# Nanobody substitutions against the Manduca sexta MD-2-related lipid-recognition protein

The target is the MD-2-related lipid-recognition protein of Manduca sexta, or possibly one domain of it. The site spans two stretches of strand and loop, offering hydrophobic side chains, accessible backbone and an acidic edge.

Target sequence: EEQAIFYNCEEASEAVCSVKEVRINPCNPNKKCIFKKGVNASISFDFEPNFASSKLVTTLYGPFDVEFDEMTNVDACQYTKCPTEPGKSQVLDYTLYIGKKLPQGTYTFKWKLWNPEETSQLCCFKTTIKIRK

Starting nanobody (VHH): QVQLVESGGGVVQPGRSLRLSCAASGFLDSFYGIGWYRQAPGKQRELVARIINFKDKINYADSVKGRFTISRDNSKNTMYLQMNSLKPEDTAVYYCAAAQLTEDVDGVYYWGQGTQVTVSS

The two are predicted to dock like this:
């Protein structure tokens, strides 16, 4: 696993939820992860919600804020601990399939997790990968 | 260089229909996505409808669902927006847009110059 460079989303607040580390595998050590089409990418990230919720919903956005169908309004409790506990770090793990139809290029993914009953309770980060033939 | 040219705007009464066209200098199916955006006076530009080429997915803004239809004719390299049941709230400059990934940076948008749609009685 390689630590990936990531950024906070403009709509997110570290006071509400802090993303601590993002890990991606397989990845080259040169600051951007490069994937062939048709392989899996393992993604794991540590986040510290400052809210308690028994429910978490997640959506993954690709370029131009286009939703990734397999990860749109999905129950995140399948991939991370629920309920959340304010101030306690936890991990979300997911295996992302790099579909063979995806065009090659630079992809900035935005990952949102939020309480569906209080949408201001939001964790969000961005990270960039390249997809090649 | 990509050029996009809108046509079909005009002044219409509420409840009527209008069809916008966007002619492109490049193949529309070669972009990551293509679509229509609009900007009303004093408001930010907003997505109306788009086609995501690699998955044949169409997104509509909630405010136009059931009334507007985006389509594409690859033989004419033209994208369309059929706007039915028009309301005064649909008054805006409508822009044709194409989104494309690059090798070195995040994707880029290409924009047309816009066509005015005015819905008033």

Both chains are numbered sequentially, without an antibody numbering scheme. All structures and effects on binding are computed estimates that have not been tested experimentally.

In the starting design, the binder's CDR2 lies along target F64 to D69, while CDR3 pairs with the backbone of target T106. Binder Y32 from CDR1 joins A99 and Y109 from CDR3 around target F64.

## Trial 1: K55Q

With K55Q in CDR2, predicted binding is essentially unchanged. The lysine forms a salt bridge with target D69 and a hydrogen bond to the E67 backbone, whereas glutamine only grazes these residues and L102. The salt bridge therefore seems dispensable, though the starting design stays in place.

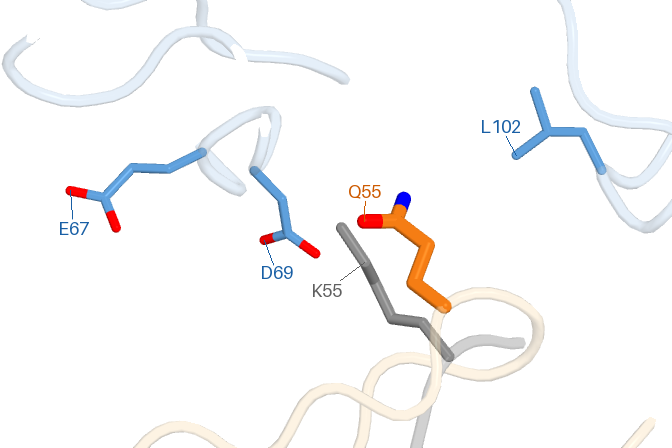
K55Q near target E67, D69 and L102, with the old side chain gray, the new one orange and target residues blue. Throughout, dashed lines are the polar contacts of just the one model drawn; the text goes by what most predictions agree on, which may be fewer bonds.

## Trial 2: K55E

K55E is predicted to impair binding slightly and is dropped. Glutamate loses the lysine's bonds to target E67 and D69, keeping only a faint contact with L102. Repulsion from the acidic edge may explain why it fares worse than neutral glutamine.

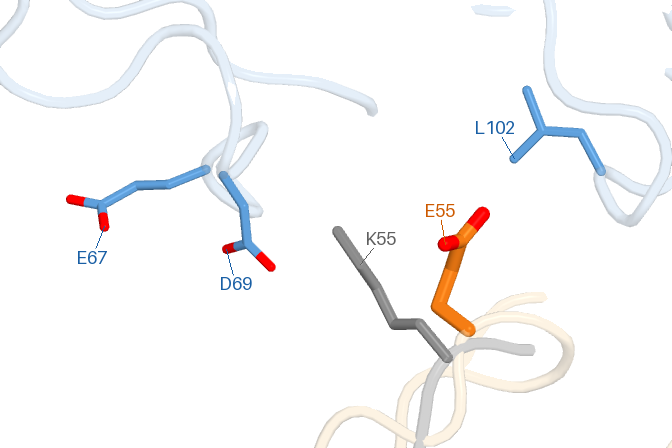
K55E with target E67, D69 and L102.

## Trial 3: Y32V, R50I, L101W and D104L

Together, Y32V, R50I, L101W and D104L are predicted to destabilize the complex severely. In the starting design, binder Y32 and L101 both rest against target P63, P103 and Y107, and binder R50 hydrogen-bonds to the backbone of target F64 and D65. The variant cannot be placed reliably, so its contacts are unknown and no single substitution can be blamed.

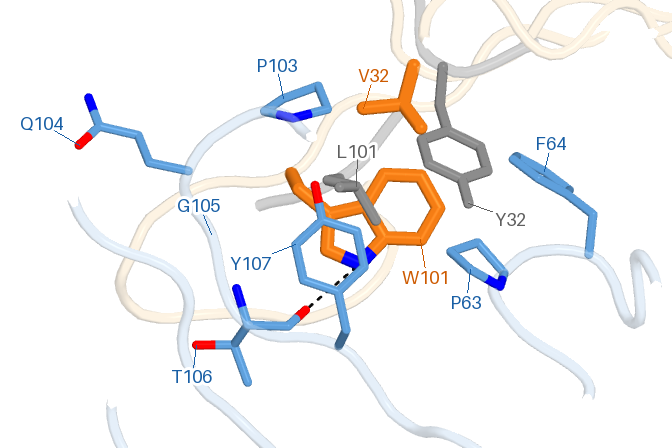
L101W and Y32V with target P63, F64 and P103 through Y107.

## Trial 4: Q100G, T102F, E103V and V105P

The predicted effect of Q100G, T102F, E103V and V105P is strongly negative. Beforehand, binder T102 and E103 hydrogen-bond through their backbones to target T106, and E103 also bonds to target Q104. The new binding geometry is uncertain. Flexible glycine and restrictive proline could reshape CDR3, but that is conjecture.

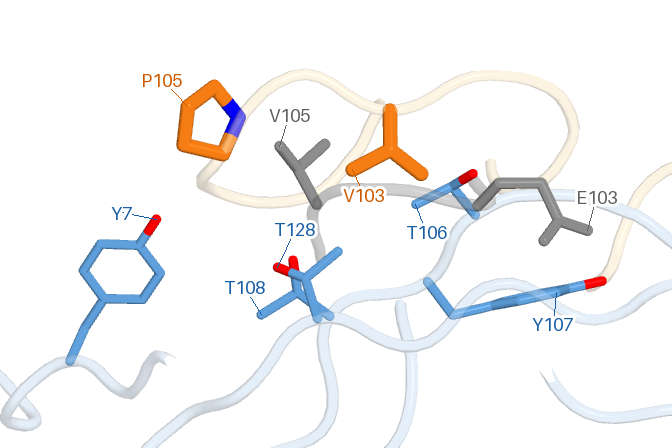
E103V and V105P near target Y7, T106, Y107 and T108, with the old binder overlaid on the new pose.

## Trial 5: T102S

T102S leaves predicted binding about the same and is not adopted. Serine preserves the backbone pairing with target T106 and adds a further backbone hydrogen bond to that residue. Threonine's methyl group appears to matter little, as expected for a contact made by the main chain.

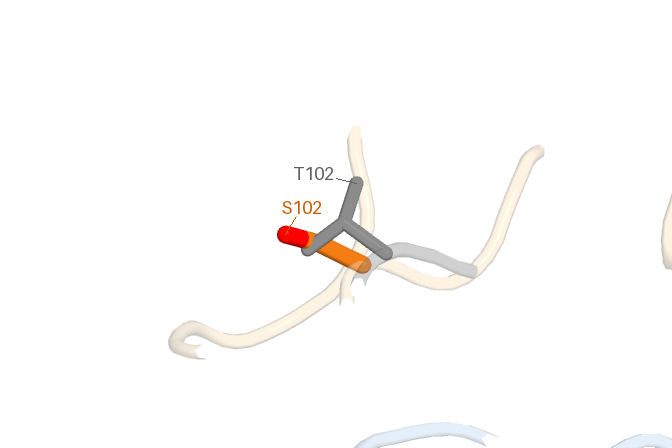
T102S, with no target residue near enough to draw.

## Trial 6: K55Q, L101V, E103D and D106P

Combining K55Q, L101V, E103D and D106P is predicted to improve binding slightly, and this becomes the best design so far. Binder Q55 now hydrogen-bonds to the backbone of target E67 and D69 and lies against F68 and D69. Binder V101 keeps target P63 and Y107 while exchanging P103 for G105. Binder D103 gives up the bond to target Q104, and binder P106 the bond to target T108.

Elsewhere, binder Y32 gains a hydrogen bond to the target P63 backbone, and binder F54 shifts from target P103 toward V66 and F68. K55Q alone is neutral, so its closer fit seems to depend on context, and the gain belongs to the whole set.

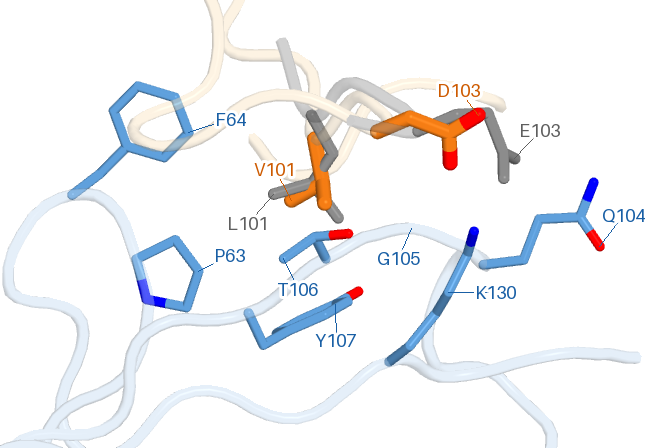
L101V and E103D with target P63, F64, Q104 through Y107 and K130.

## Trial 7: Y109A

Predicted binding is greatly reduced by Y109A, so the tyrosine stays. Alanine still touches target F64, but binder Y32 loses its hydrogen bond to target P63 and its contacts with F64 and P103. A larger side chain at binder position 109 may help hold the surrounding cluster together.

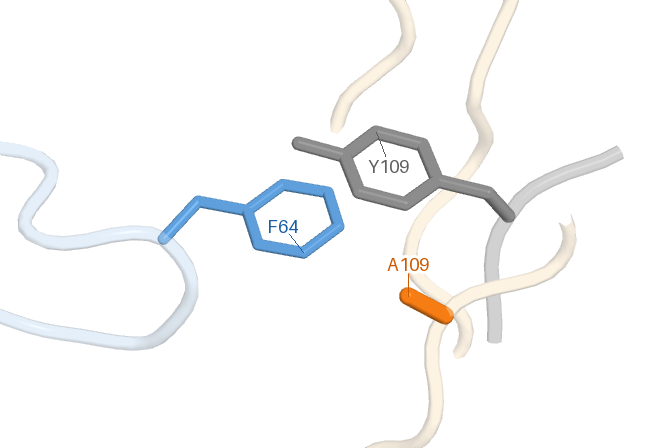
Y109A beside target F64.

## Trial 8: T102F

T102F is far inferior by the score to the best design so far. Phenylalanine makes no consistent contact, and the backbone pairing with target T106 passes to binder V101. Binder R50 also loses its bonds to the backbone of target F64 and D65. Since serine is tolerated, the ring's bulk plausibly disturbs how the loop sits in this design.

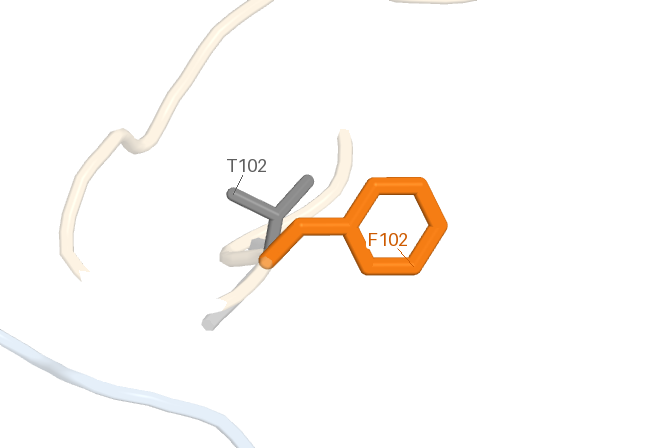
T102F, with no target residue close enough to show.

## Trial 9: K57H, G107Y, V108I and Y109F

The set K57H, G107Y, V108I and Y109F is predicted to impair binding greatly and is discarded. Histidine replaces the lysine's salt bridges to target E67 and D69 with a hydrogen bond to D69. The binder's new Y107 reaches target P63, F64 and the T108 backbone, but binder I108 and F109 make no lasting contact. The added tyrosine may crowd its neighbors away from target F64, although its effect cannot be separated from the rest.

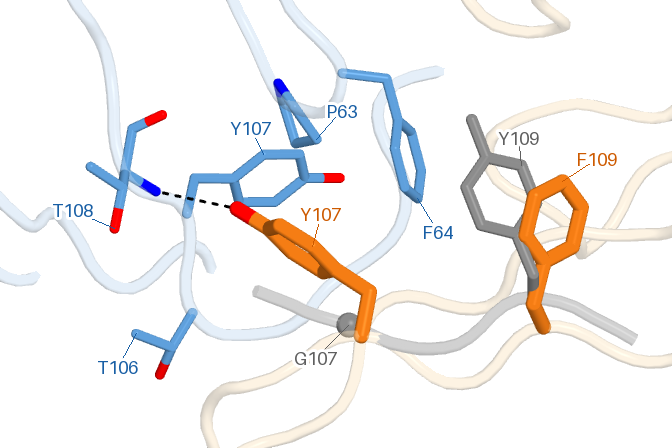
G107Y and Y109F with target P63, F64 and T106 through T108.

## Trial 10: G33F

G33F in CDR1 is predicted to stabilize the complex and is carried forward. Glycine has no stable contact here, whereas phenylalanine settles against target F64 with the other contacts intact. The ring probably fills vacant space and buries more of this hydrophobic target residue.

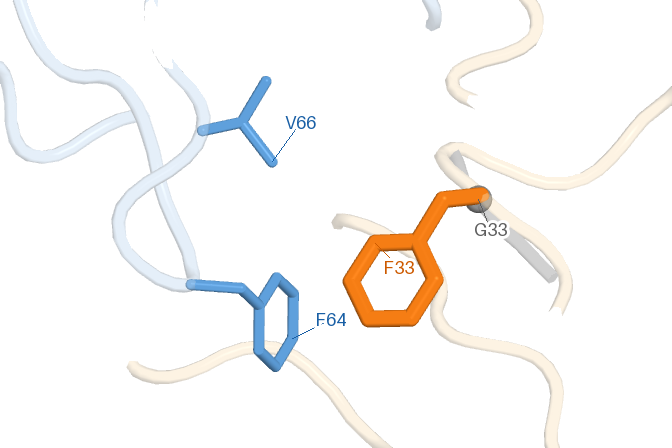
G33F with target F64 and V66.

## Trial 11: F33K

F33K has a negative predicted effect, so F33 remains. Lysine still lies against target F64 and hydrogen-bonds to its backbone, but binder R50 loses its own bond to that backbone. The two positive side chains may compete there, and lysine probably covers the target ring less well than phenylalanine does.

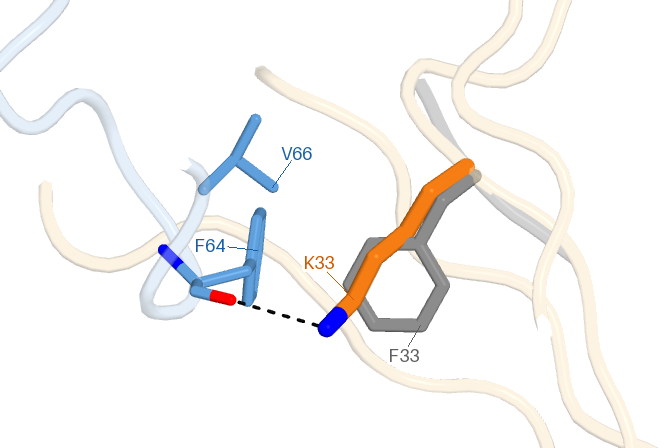
F33K with target F64 and V66.

## Trial 12: Y32V, A99E, Q100M and V101G

With Y32V, A99E, Q100M and V101G, predicted binding falls sharply, and none is kept. The set shrinks binder Y32 and V101, which cover target P63 and Y107, and puts a charge where binder A99 meets target F64. Either change could undermine hydrophobic packing, but the modeled arrangement is too uncertain to show what happens.

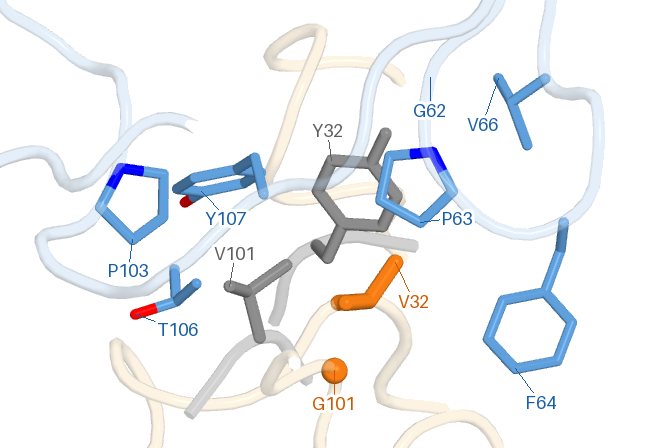
Y32V and V101G with target residues including P63, F64, V66, P103 and Y107.

## Trial 13: F54Q

F54Q is predicted to impair binding and is set aside. Phenylalanine bridges both stretches of the site, touching target V66 and F68 on one side and K101 and L102 on the other. Glutamine reaches only target K101 through P103, and binder Y32 and R50 lose hydrogen bonds. A large nonpolar side chain appears better suited to spanning this gap.

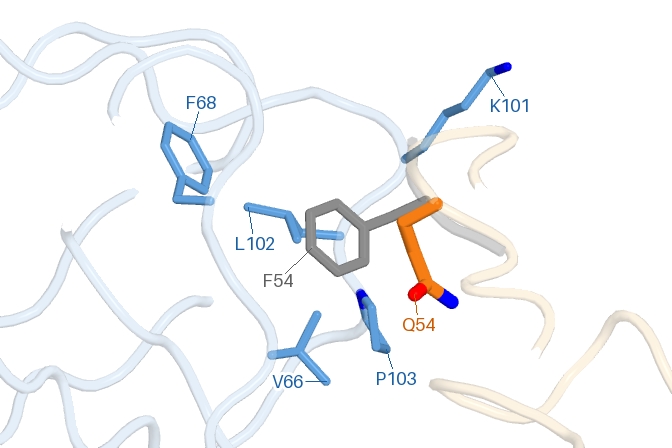
F54Q with target V66, F68 and K101 through P103.

## Trial 14: F33I, R50A, K57Y and D103S

The variant carrying F33I, R50A, K57Y and D103S is much inferior by the score. Isoleucine maintains contact with target F64, but binder A50 and Y57 disengage, removing the hydrogen bond to the target F64 backbone and the salt bridge to target D69. Binder S103 merely brushes target T106. The combined loss of polar contacts is a likely cause, and the set is dropped.

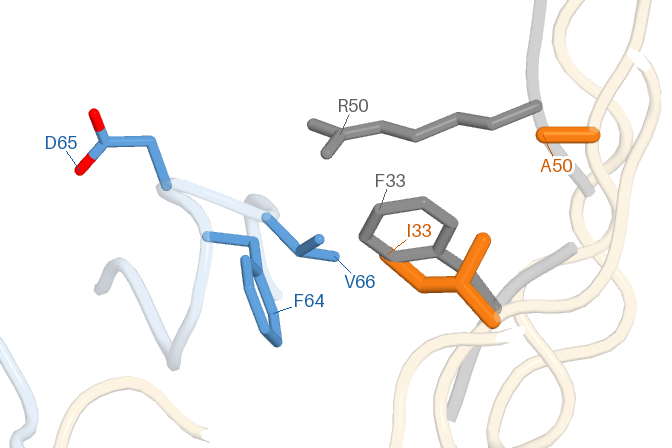
F33I and R50A with target F64, D65 and V66.

## Trial 15: Y109L

Predicted binding is slightly improved by Y109L, which joins the best design so far. Leucine contacts target F64 as tyrosine does. Taken with the alanine result, this suggests that the position needs hydrophobic bulk but not necessarily a ring. The contacts do not explain the small gain, since binder Y32, K57 and V101 each lose some packing.

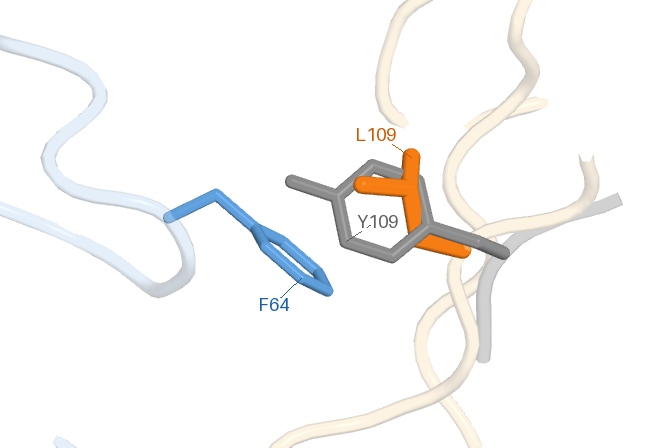
Y109L beside target F64.

## Trial 16: R50Y

R50Y is predicted to destabilize the complex, so arginine is retained. It hydrogen-bonds to the backbone of target F64 and D65 and rests on V66. Tyrosine holds none of these contacts, and binder L109 also leaves target F64. Arginine's reach and multiple hydrogen-bond donors probably suit these backbone carbonyls better than a rigid ring does.

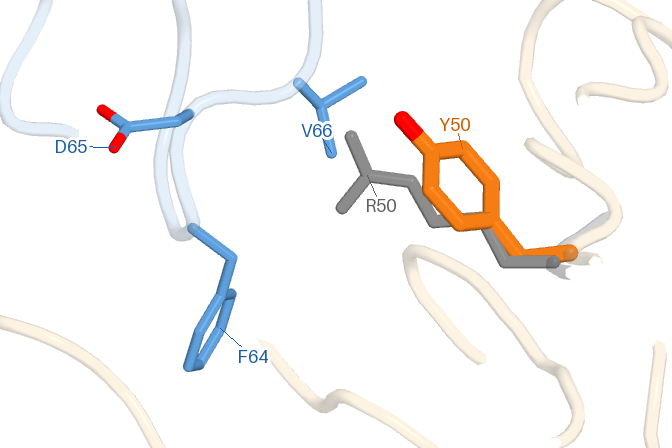
R50Y with target F64, D65 and V66.

## Trial 17: V108W

The predicted effect of V108W is neutral, and valine stays. Both side chains only skim target F64, suggesting a peripheral position. Binder D103 gains a salt bridge to target K130 while binder K57 loses its bridge to target D69, changes that may offset each other.

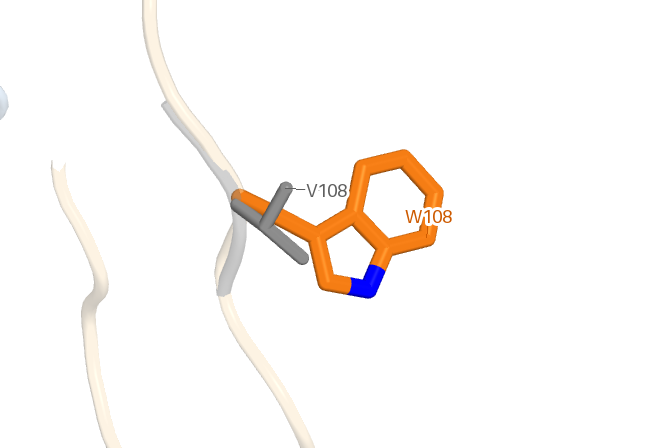
V108W, with no target residue near enough to draw.

## Trial 18: D29S, T102F, D103V and L109Y

Predicted binding is reduced by D29S, T102F, D103V and L109Y together, and the set is not kept. Binder position 29 stays out of contact, while F102 and V103 preserve the backbone bonds to target T106, and V103 also touches target Q104. Phenylalanine at 102 thus does not always break the pairing. These contacts offer no clear explanation, though T102F is unfavorable alone and L109Y reverses a small gain.

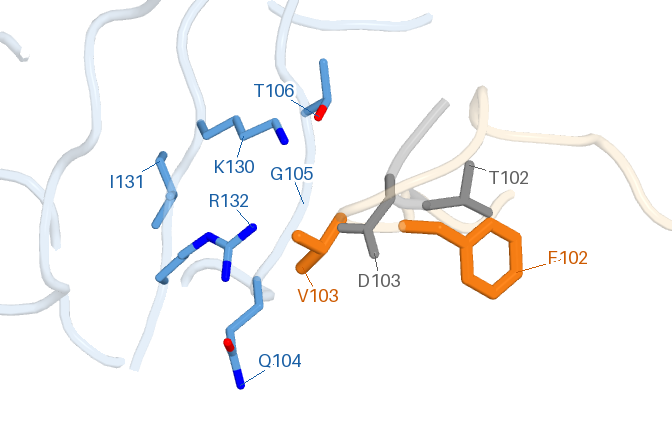
D103V and T102F with target Q104 through T106 and K130 through R132.

## Trial 19: Q55D

Q55D is predicted to impair binding, so glutamine remains. Aspartate loses the hydrogen bonds to the backbone of target E67 and D69 and scarcely reaches D69. Neighboring binder D56 also loses its salt bridge to target K101. Aspartate is shorter, lacks an amide donor and, like glutamate earlier, is probably repelled by the acidic edge.

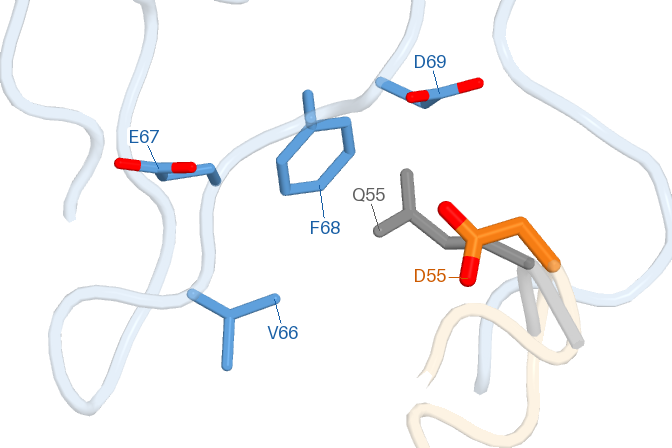
Q55D with target V66 through D69.

## The resulting design: G33F, K55Q, L101V, E103D, D106P and Y109L

The best design overall carries these six substitutions, and its predicted binding is greatly improved over the start, with a confidently modeled interface.

Final sequence: QVQLVESGGGVVQPGRSLRLSCAASGFLDSFYFIGWYRQAPGKQRELVARIINFQDKINYADSVKGRFTISRDNSKNTMYLQMNSLKPEDTAVYYCAAAQVTDDVPGVLYWGQGTQVTVSS

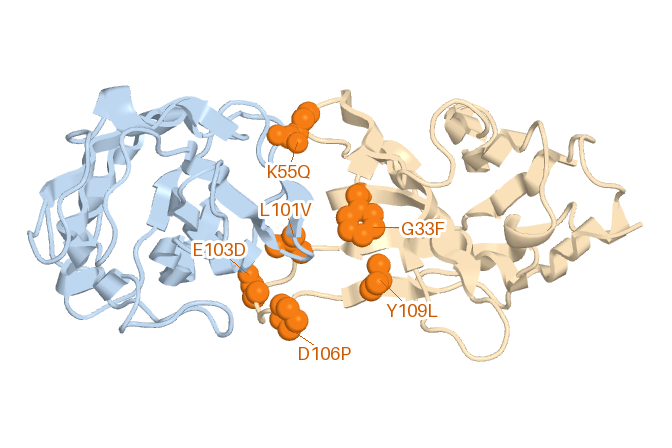
The final complex, with the target pale blue, the binder pale orange and side chains that differ from the start as orange spheres.

## What this target wants from a binder

The predictions favor a hydrophobic enclosure around target F64, built from binder Y32, F33, A99 and L109. Phenylalanine outperforms glycine and lysine at 33, and position 109 does best with a sizable nonpolar side chain. Binder F54 extends the packing across target V66, F68 and L102, while binder V101 covers target G105 and Y107.

The favored polar contacts mostly use the target's backbone: binder R50 bonds to target F64 and D65, binder Q55 to target E67 and D69, and a small threonine or serine at binder 102 pairs with target T106. Binder D56 and K57 add salt bridges to target K101 and D69, though neither is tested alone.

The predictions argue against acidic residues at binder 55, phenylalanine at 102, alanine at 109, and giving up the arginine at 50 or the ring at 54. Shrinking Y32 also looks risky, but that evidence comes only from combined substitutions with uncertain structures.